# Changing a minibinder for a HEPN AbiU2-like protein

The target is a HEPN AbiU2-like domain-containing protein from Pseudomonadota.

Target sequence: MSALSNYNRQIHLMRQIHEASYYISKAEELGHPHLWNSYFAILDFLGYFKSALNSYAKCFVEVGKGRSKLEASSIFKSEPAYLEQHKKIMDLRHTYVAHNDENEFESVTVHEEDAPGELMLHLQYKISFPFDRLYELRKLIRIVELHIVDRQKGHLAAIGREVGKPVRVLEGNEL

Starting binder sequence: MDDEDEYELELIIRVTGKDGDKAEKKQIFPPNGDWSDALRELLAKVPEIAFIEFTITLRPKKKR

Structure prediction before any mutation:
Amino acid sequence: MSALSNYNRQIHLMRQIHEASYYISKAEELGHPHLWNSYFAILDFLGYFKSALNSYAKCFVEVGKGRSKLEASSIFKSEPAYLEQHKKIMDLRHTYVAHNDENEFESVTVHEEDAPGELMLHLQYKISFPFDRLYELRKLIRIVELHIVDRQKGHLAAIGREVGKPVRVLEGNEL
Amino acid sequence: MDDEDEYELELIIRVTGKDGDKAEKKQIFPPNGDWSDALRELLAKVPEIAFIEFTITLRPKKKR
Repeated sequence: MSALSNYNRQIHLMRQIHEASYYISKAEELGHPHLWNSYFAILDFLGYFKSALNSYAKCFVEVGKGRSKLEASSIFKSEPAYLEQHKKIMDLRHTYVAHNDENEFESVTVHEEDAPGELMLHLQYKISFPFDRLYELRKLIRIVELHIVDRQKGHLAAIGREVGKPVRVLEGNEL
Repeated sequence: MDDEDEYELELIIRVTGKDGDKAEKKQIFPPNGDWSDALRELLAKVPEIAFIEFTITLRPKKKR
């Protein structure tokens, strides 16, 4: 397999981790409990956090044909505490994607009051958040970003050796 | 008759600190009420939050 083919198989990881980094920065700006003075303030935070969570997790799940994924056991081999945090983060993503079922962090329930002439339905919303997951995810995103950058540097060096000339990656401003 | 004076929002905030300490605040608000004072009071009791939960119920006010 050529060095260029290896580079192509993994370039999506750069996009995913950069998006995760952006979203987690936005979540951190909003992730202070004293700012959660309304339901929509909580939703704003959760929107960014869930986006960061999904972008991070996409680095570790199978994608379409011709793409590679990261292996967490390889990245965190010498750092068992980070591997445990990674597993908690992946479990959290699974919890948030449970289909139509209530989960431990988000639910709505109905309480009935049967009165003369009408049935009244009281809606009770529950929304919660484990704050350690915010700080753990930020840390993991930074570690994984460094790993992906190092892999990309290695692939670009291998391309240069195969073709016998320098390789330059053009960033969007030149296109 | 369907204005803010006909309904109330019951808010229950539960927090757990990193050392396992817990605090709870229950307060009734108008539907568009600002939770800032209730949050400030509760967060002063728990120095560092590990977990927070909001339980939000919209219901008719009791007749006087």

All structures and outcomes here come from computational prediction, with no laboratory measurement behind them.

## P60T

Problem: Binder Pro60 only grazes target Met120 and His122. Is binding predicted to improve with P60T?

Solution: No, it is about the same, and the starting design remains the baseline. Thr60 just brushes Met120, so neither side chain seems to contribute much.

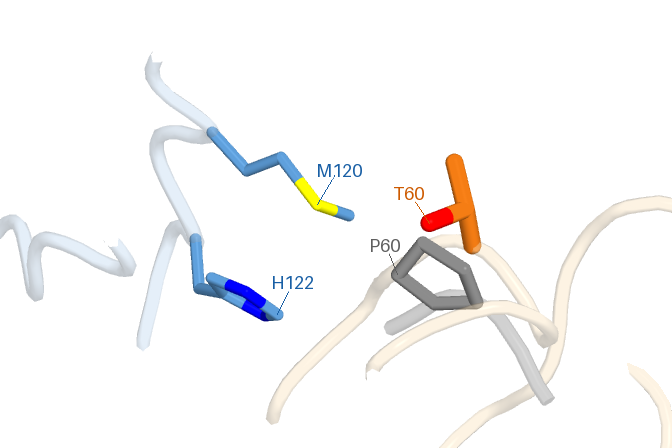
P60T beside target Met120 and His122, with the old side chain gray, the new one orange and target residues blue. These views use one predicted model apiece and draw its polar contacts as dashes; the discussion ignores those that don't recur across predictions.

## I52F

Problem: Binder Ile52 rests against target Trp36 and Phe131 and pairs its backbone with target Phe129. After I52F, is modelled binding more or less avid?

Solution: Far less avid, so Ile52 stays. Phe52 keeps those contacts and reaches target Pro33, but binder Trp35 loses its backbone hydrogen bond to target Asn37, and binder Phe54 leaves Trp36. The bulky ring may push its neighbors out of place.

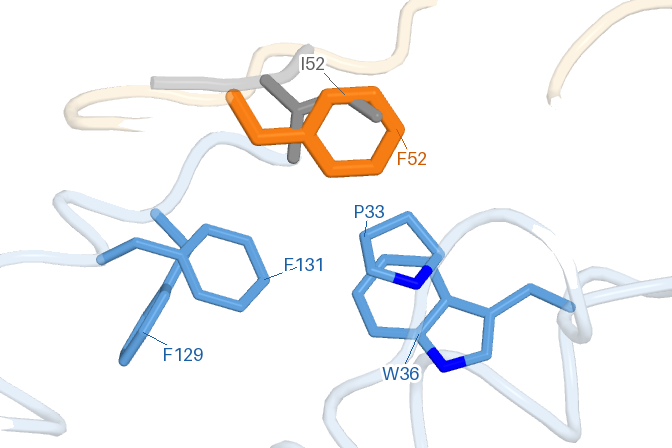
I52F among target Pro33, Trp36, Phe129 and Phe131.

## W35L, E53Q and T55I

Problem: Binder Trp35 covers target Asn37, Ser38, Tyr39 and Ile42, while binder Glu53 and Thr55 touch target Ser128 and Gln124, respectively. What is the net effect of W35L, E53Q and T55I?

Solution: A large predicted loss in binding, and the baseline stands. The variant cannot be placed reliably on the target. Leucine may be too small to replace tryptophan's broad ring, but this variant alone cannot separate the changes.

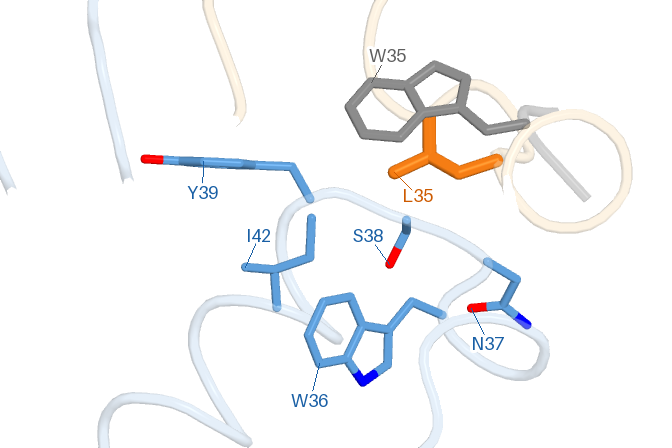
W35L with target Trp36, Asn37, Ser38, Tyr39 and Ile42.

## F51Y

Problem: Binder Phe51 lies against target Phe105, Ser128, Phe129 and Pro130. Does F51Y improve predicted binding?

Solution: No, it is about the same, and Phe51 stays. Tyr51 hydrogen-bonds to Ser128 but leaves Phe105, and binder Phe54 loses its packing against target Ile127. The gain and losses may cancel.

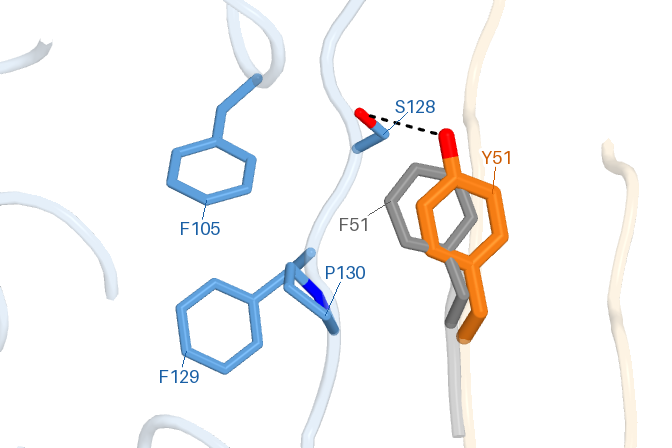
F51Y beside target Phe105, Ser128, Phe129 and Pro130.

## L39F, A50S and F51D

Problem: Binder Leu39 touches target Trp36 and Asn37, binder Ala50 pairs its backbone with target Phe131, and binder Phe51 covers the patch around target Pro130. After L39F, A50S and F51D, is modelled binding more or less avid?

Solution: Apparently neither, so none is kept. Phe39 meets target Pro33, Trp36 and Ile42, and Ser50 hydrogen-bonds to target Asp132, while Asp51 hardly reaches its patch. The new contacts may offset the missing ring.

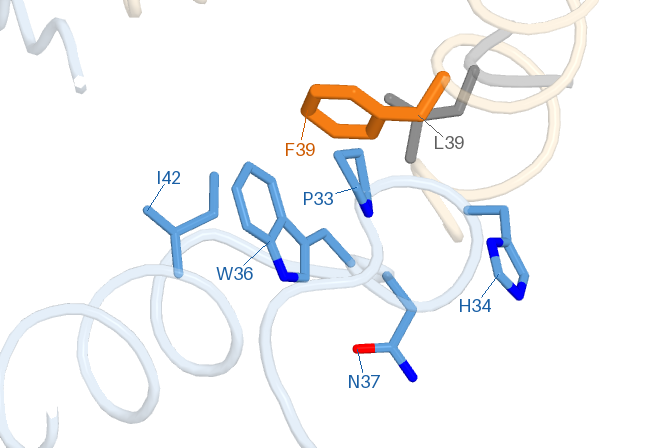
L39F with target Pro33, His34, Trp36, Asn37 and Ile42.

## E48G, E53Q and T55I

Problem: Binder Glu48 has no lasting target contact, while binder Glu53 and Thr55 touch target Ser128 and Gln124. What is the net effect of E48G, E53Q and T55I?

Solution: No net effect is predicted, and the baseline is unchanged. Gln53 and Ile55 keep the same partners. Since they are tolerated here, W35L becomes the likely cause of the earlier loss.

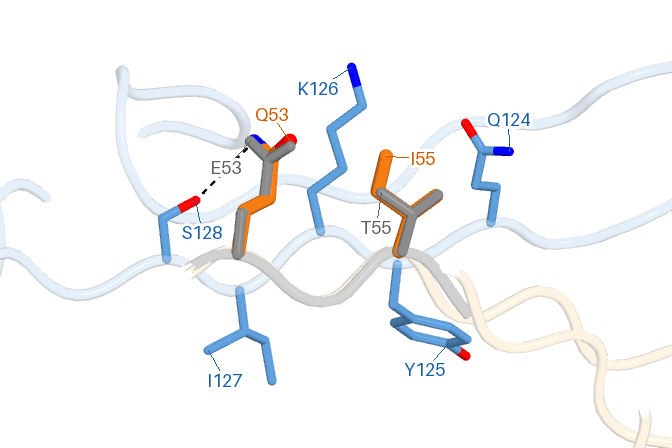
E53Q and T55I along target Gln124 through Ser128.

## S36T, I49W and E53Q

Problem: Binder Ser36 hydrogen-bonds to target Asn37, binder Ile49 sits in a loop against target Pro33 and Phe131, and binder Glu53 touches target Ser128. Is binding predicted to improve with S36T, I49W and E53Q?

Solution: No, it is far worse, and the variant is dropped. No dependable bound arrangement emerges. E53Q appears tolerated, so suspicion falls on tryptophan's bulk in the loop, threonine's branching in the helix, or both.

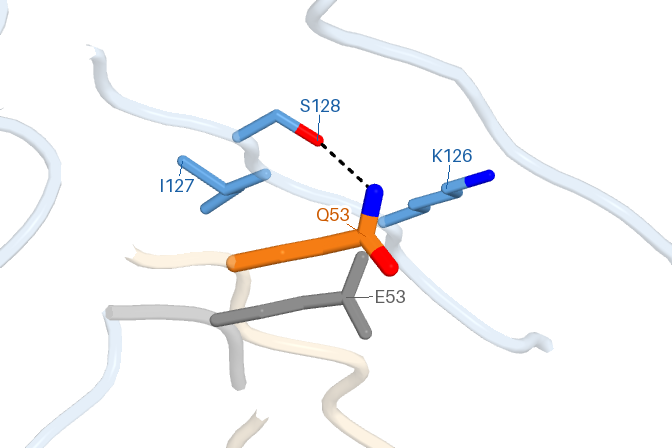
E53Q beside target Lys126, Ile127 and Ser128.

## T57S

Problem: Binder Thr57, on the strand that pairs with the target, hydrogen-bonds to target Gln124. After T57S, is modelled binding more or less avid?

Solution: It looks unchanged, and Thr57 stays. Ser57 only skims target Leu123 and Gln124, suggesting that the lost hydrogen bond is worth little.

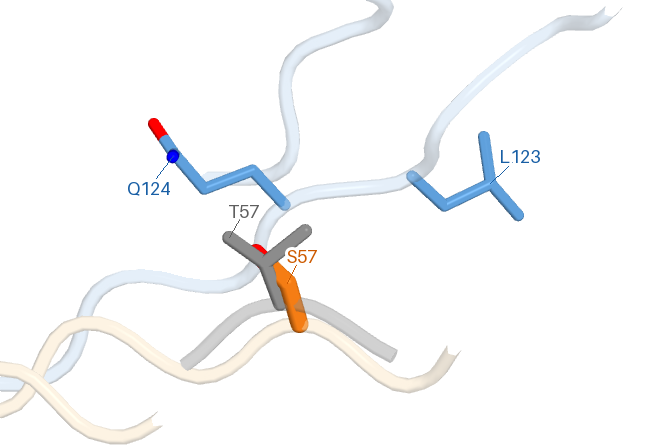
T57S beside target Leu123 and Gln124.

## I49L and F54Y

Problem: Binder Ile49 touches target Pro33 and Phe131, and binder Phe54 nestles among target Trp36, Ile42 and Ile127. What is the net effect of I49L and F54Y?

Solution: A net loss in predicted binding, so the baseline holds. Leu49 keeps the same partners. Tyr54 hydrogen-bonds to the backbone of Trp36 but no longer packs against Ile127. A hydroxyl may suit this greasy site poorly, although F54Y is not tested alone.

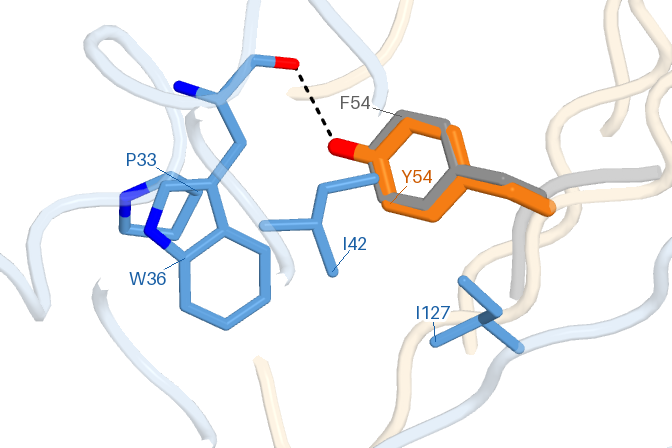
F54Y among target Pro33, Trp36, Ile42 and Ile127.

## I49L, A50S and R59Y

Problem: Binder Ile49 touches target Pro33 and Phe131, binder Ala50 pairs with the Phe131 backbone, and binder Arg59 leans on target His122. Do I49L, A50S and R59Y improve predicted binding?

Solution: Yes, and this variant becomes the baseline. Leu49 and Tyr59 keep their predecessors' partners, while Ser50 adds a hydrogen bond to target Asp132. The binder's helix also gains contact with target Pro33 and His34. A hydroxyl suits a carboxylate, and an aromatic ring suits histidine, but no single change can take the credit.

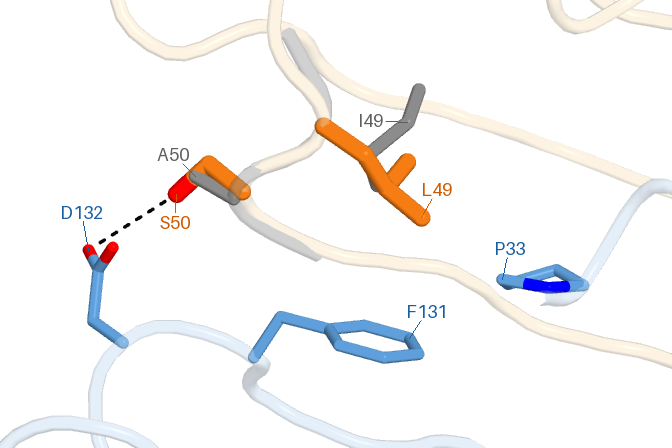
A50S and I49L beside target Pro33, Phe131 and Asp132.

## L49F, I52T and L58G

Problem: Binder Leu49 touches target Pro33 and Phe131, binder Ile52 also touches Phe131, and binder Leu58 pairs its backbone with target Leu123. After L49F, I52T and L58G, is modelled binding more or less avid?

Solution: Far less avid, so the changes are discarded. Phe49 and Thr52 keep the same partners, but Gly58 bonds to target His122 instead of Leu123, and binder Ser50 loses its bond to target Asp132. Flexible glycine may loosen the strand, and polar threonine may suit the aromatic patch poorly.

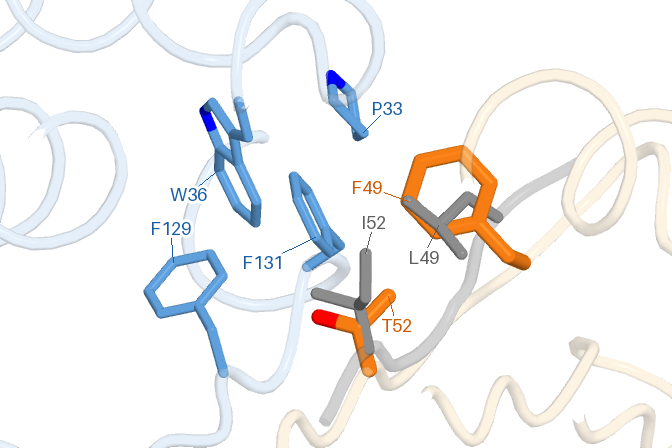
I52T and L49F with target Pro33, Trp36, Phe129 and Phe131.

## L43E

Problem: Leu43, in the binder's helix, rests against target Pro33 and His34. What is the net effect of L43E?

Solution: A net gain in predicted binding, and Glu43 joins the baseline. It preserves the packing and hydrogen-bonds to the side chain and backbone of His34. Binder Ser36 now bonds to that backbone too. Glutamate probably works because its carbon stem still packs while its tip offers polar interactions that leucine cannot.

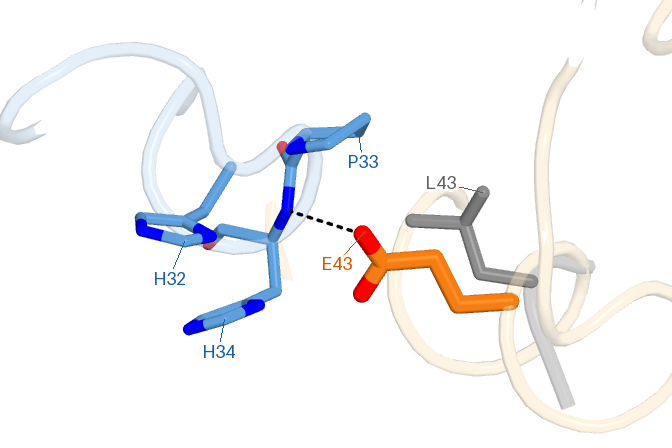
L43E beside target His32, Pro33 and His34.

## I56T

Problem: Binder Ile56 touches target Tyr39 and pairs its backbone with target Tyr125. Is binding predicted to improve with I56T?

Solution: No, it is worse, and Ile56 stays. Thr56 keeps the backbone pairing but loses Tyr39, and binder Leu58 lets go of target Leu123 and Tyr125. Isoleucine's larger hydrophobic side chain seems to hold this stretch of strand down.

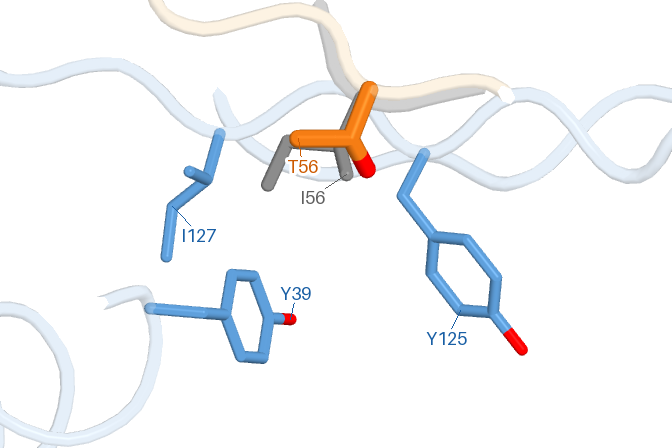
I56T with target Tyr39, Tyr125 and Ile127.

## F51S and T55I

Problem: Binder Phe51 covers target Phe105 and Ser128 through Pro130, while binder Thr55 touches target Gln124 and Lys126. After F51S and T55I, is modelled binding more or less avid?

Solution: Much less avid, and neither is kept. Ile55 retains its partners, but Ser51 reaches only Pro130, making the lost ring the likelier cause. The earlier F51D variant loses that ring without a net penalty, perhaps because L39F and A50S compensate there.

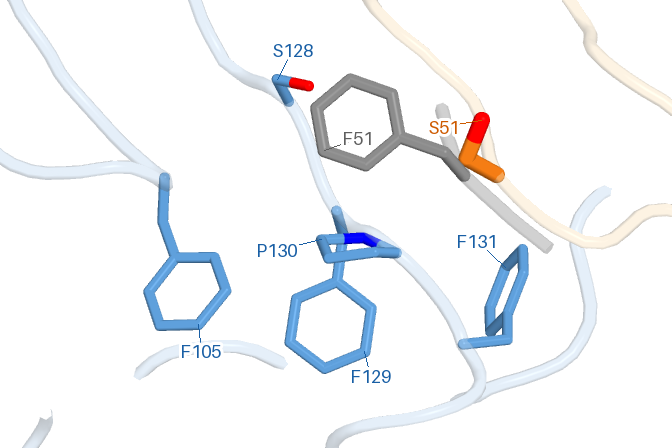
F51S beside target Phe105 and Ser128 through Phe131.

## I52F and L58F

Problem: Binder Ile52 now touches target Pro33, Trp36 and Phe131, and binder Leu58 meets target Leu123 and Tyr125. What is the net effect of I52F and L58F?

Solution: A net loss in predicted binding, leaving the baseline in place. Phe58 adds contacts with target His122 and Leu123, but Phe52 misses Pro33, and binder Ser36 loses its bond to target His34. As with I52F alone, the ring probably fits poorly.

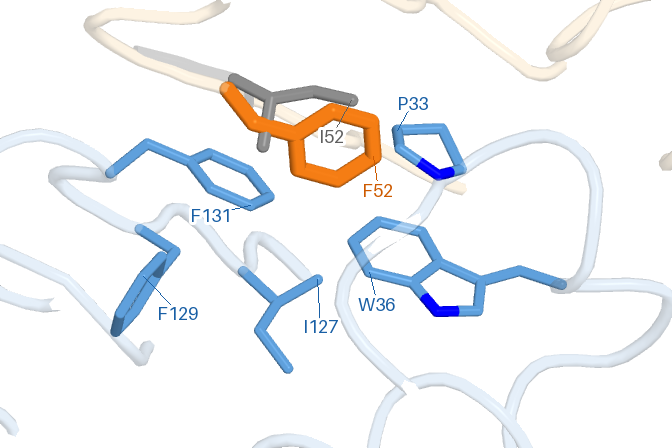
I52F among target Pro33, Trp36, Ile127, Phe129 and Phe131.

## E43A

Problem: Binder Glu43 lies against target Pro33 and hydrogen-bonds with target His34. Does E43A improve predicted binding?

Solution: No, it is worse, so Glu43 stays. Ala43 makes no lasting target contact, and binder Ser36 loses its bond to His34. Alanine appears too short to reach this site.

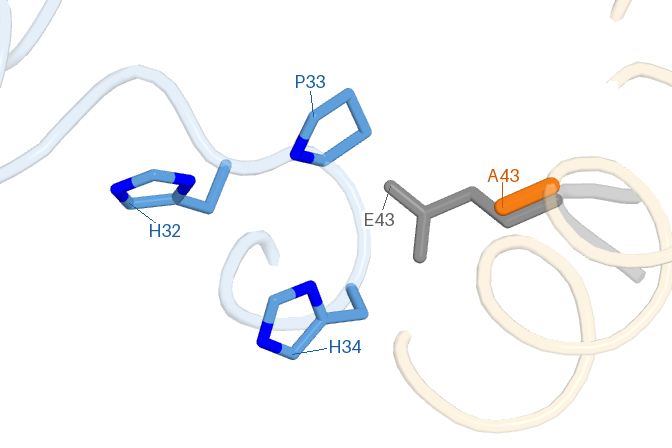
E43A beside target His32, Pro33 and His34.

## E43A, I52V and Y59M

Problem: Binder Glu43 bonds to target His34, binder Ile52 touches target Pro33, Trp36 and Phe131, and binder Tyr59 leans on target His122. After E43A, I52V and Y59M, is modelled binding more or less avid?

Solution: Less avid, and the baseline stands. Ala43 again falls out of contact, the smaller Val52 loses Pro33, and Met59 still meets His122. E43A could explain the loss by itself, so the effects of the other changes remain unclear.

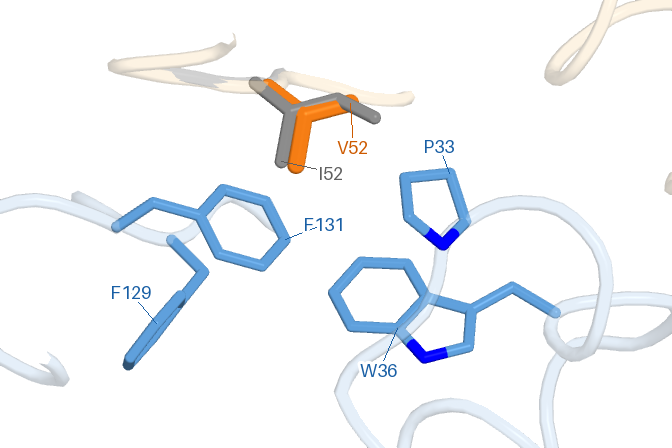
I52V among target Pro33, Trp36, Phe129 and Phe131.

## L39F and F54I

Problem: Binder Leu39 touches target Pro33 and Trp36, and binder Phe54 touches target Trp36, Ile42 and Ile127. What is the net effect of L39F and F54I?

Solution: A net gain in predicted binding, and both are carried forward. Phe39 keeps the same partners, Ile54 gives up packing against Ile127 but retains their backbone bond, and binder Ile52 gains packing against target Phe129. These contacts do not clearly explain the gain. Moving a ring from strand to helix may improve the fit around Trp36.

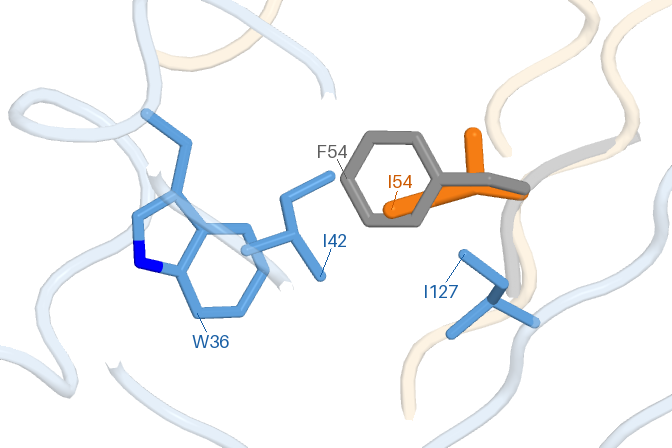
F54I beside target Trp36, Ile42 and Ile127.

## What this target wants from a binder

The best design overall carries L39F, L43E, I49L, A50S, F54I and R59Y, and is predicted to bind far better than the start.

Final binder sequence: MDDEDEYELELIIRVTGKDGDKAEKKQIFPPNGDWSDAFRELEAKVPELSFIEITITLYPKKKR

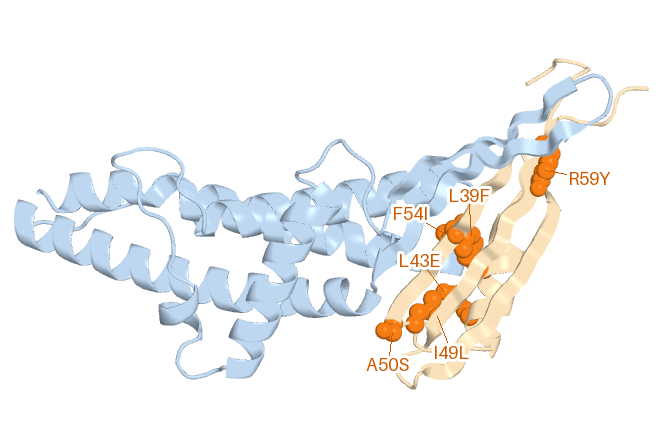
The final complex, with the target pale blue, the binder pale orange and side chains that differ from the start as orange spheres.

The predictions favor a binder strand whose backbone, at positions 50, 52, 54, 56 and 58, pairs with the target from Phe131 back to Leu123. Along the binder strand they favor an aromatic ring at 51 and isoleucine at 52 and 56. In the binder's helix, Trp35 appears to be an anchor, and Glu43, facing target His34, gives the only gain traced to a single change.

Other binder residues are favored as sets: hydrophobic Phe39 with Ile54 around target Trp36, and Leu49 with Ser50 and Tyr59. Binder positions 53, 55, 57 and 60 seem more forgiving.

The predictions disfavor phenylalanine at binder position 52, threonine at 56 and alanine at 43. With less certainty, because the changes come in combinations, they also argue against shrinking Trp35, removing the ring at 51 without compensation, or placing large aromatics at 49, tyrosine at 54 or glycine at 58.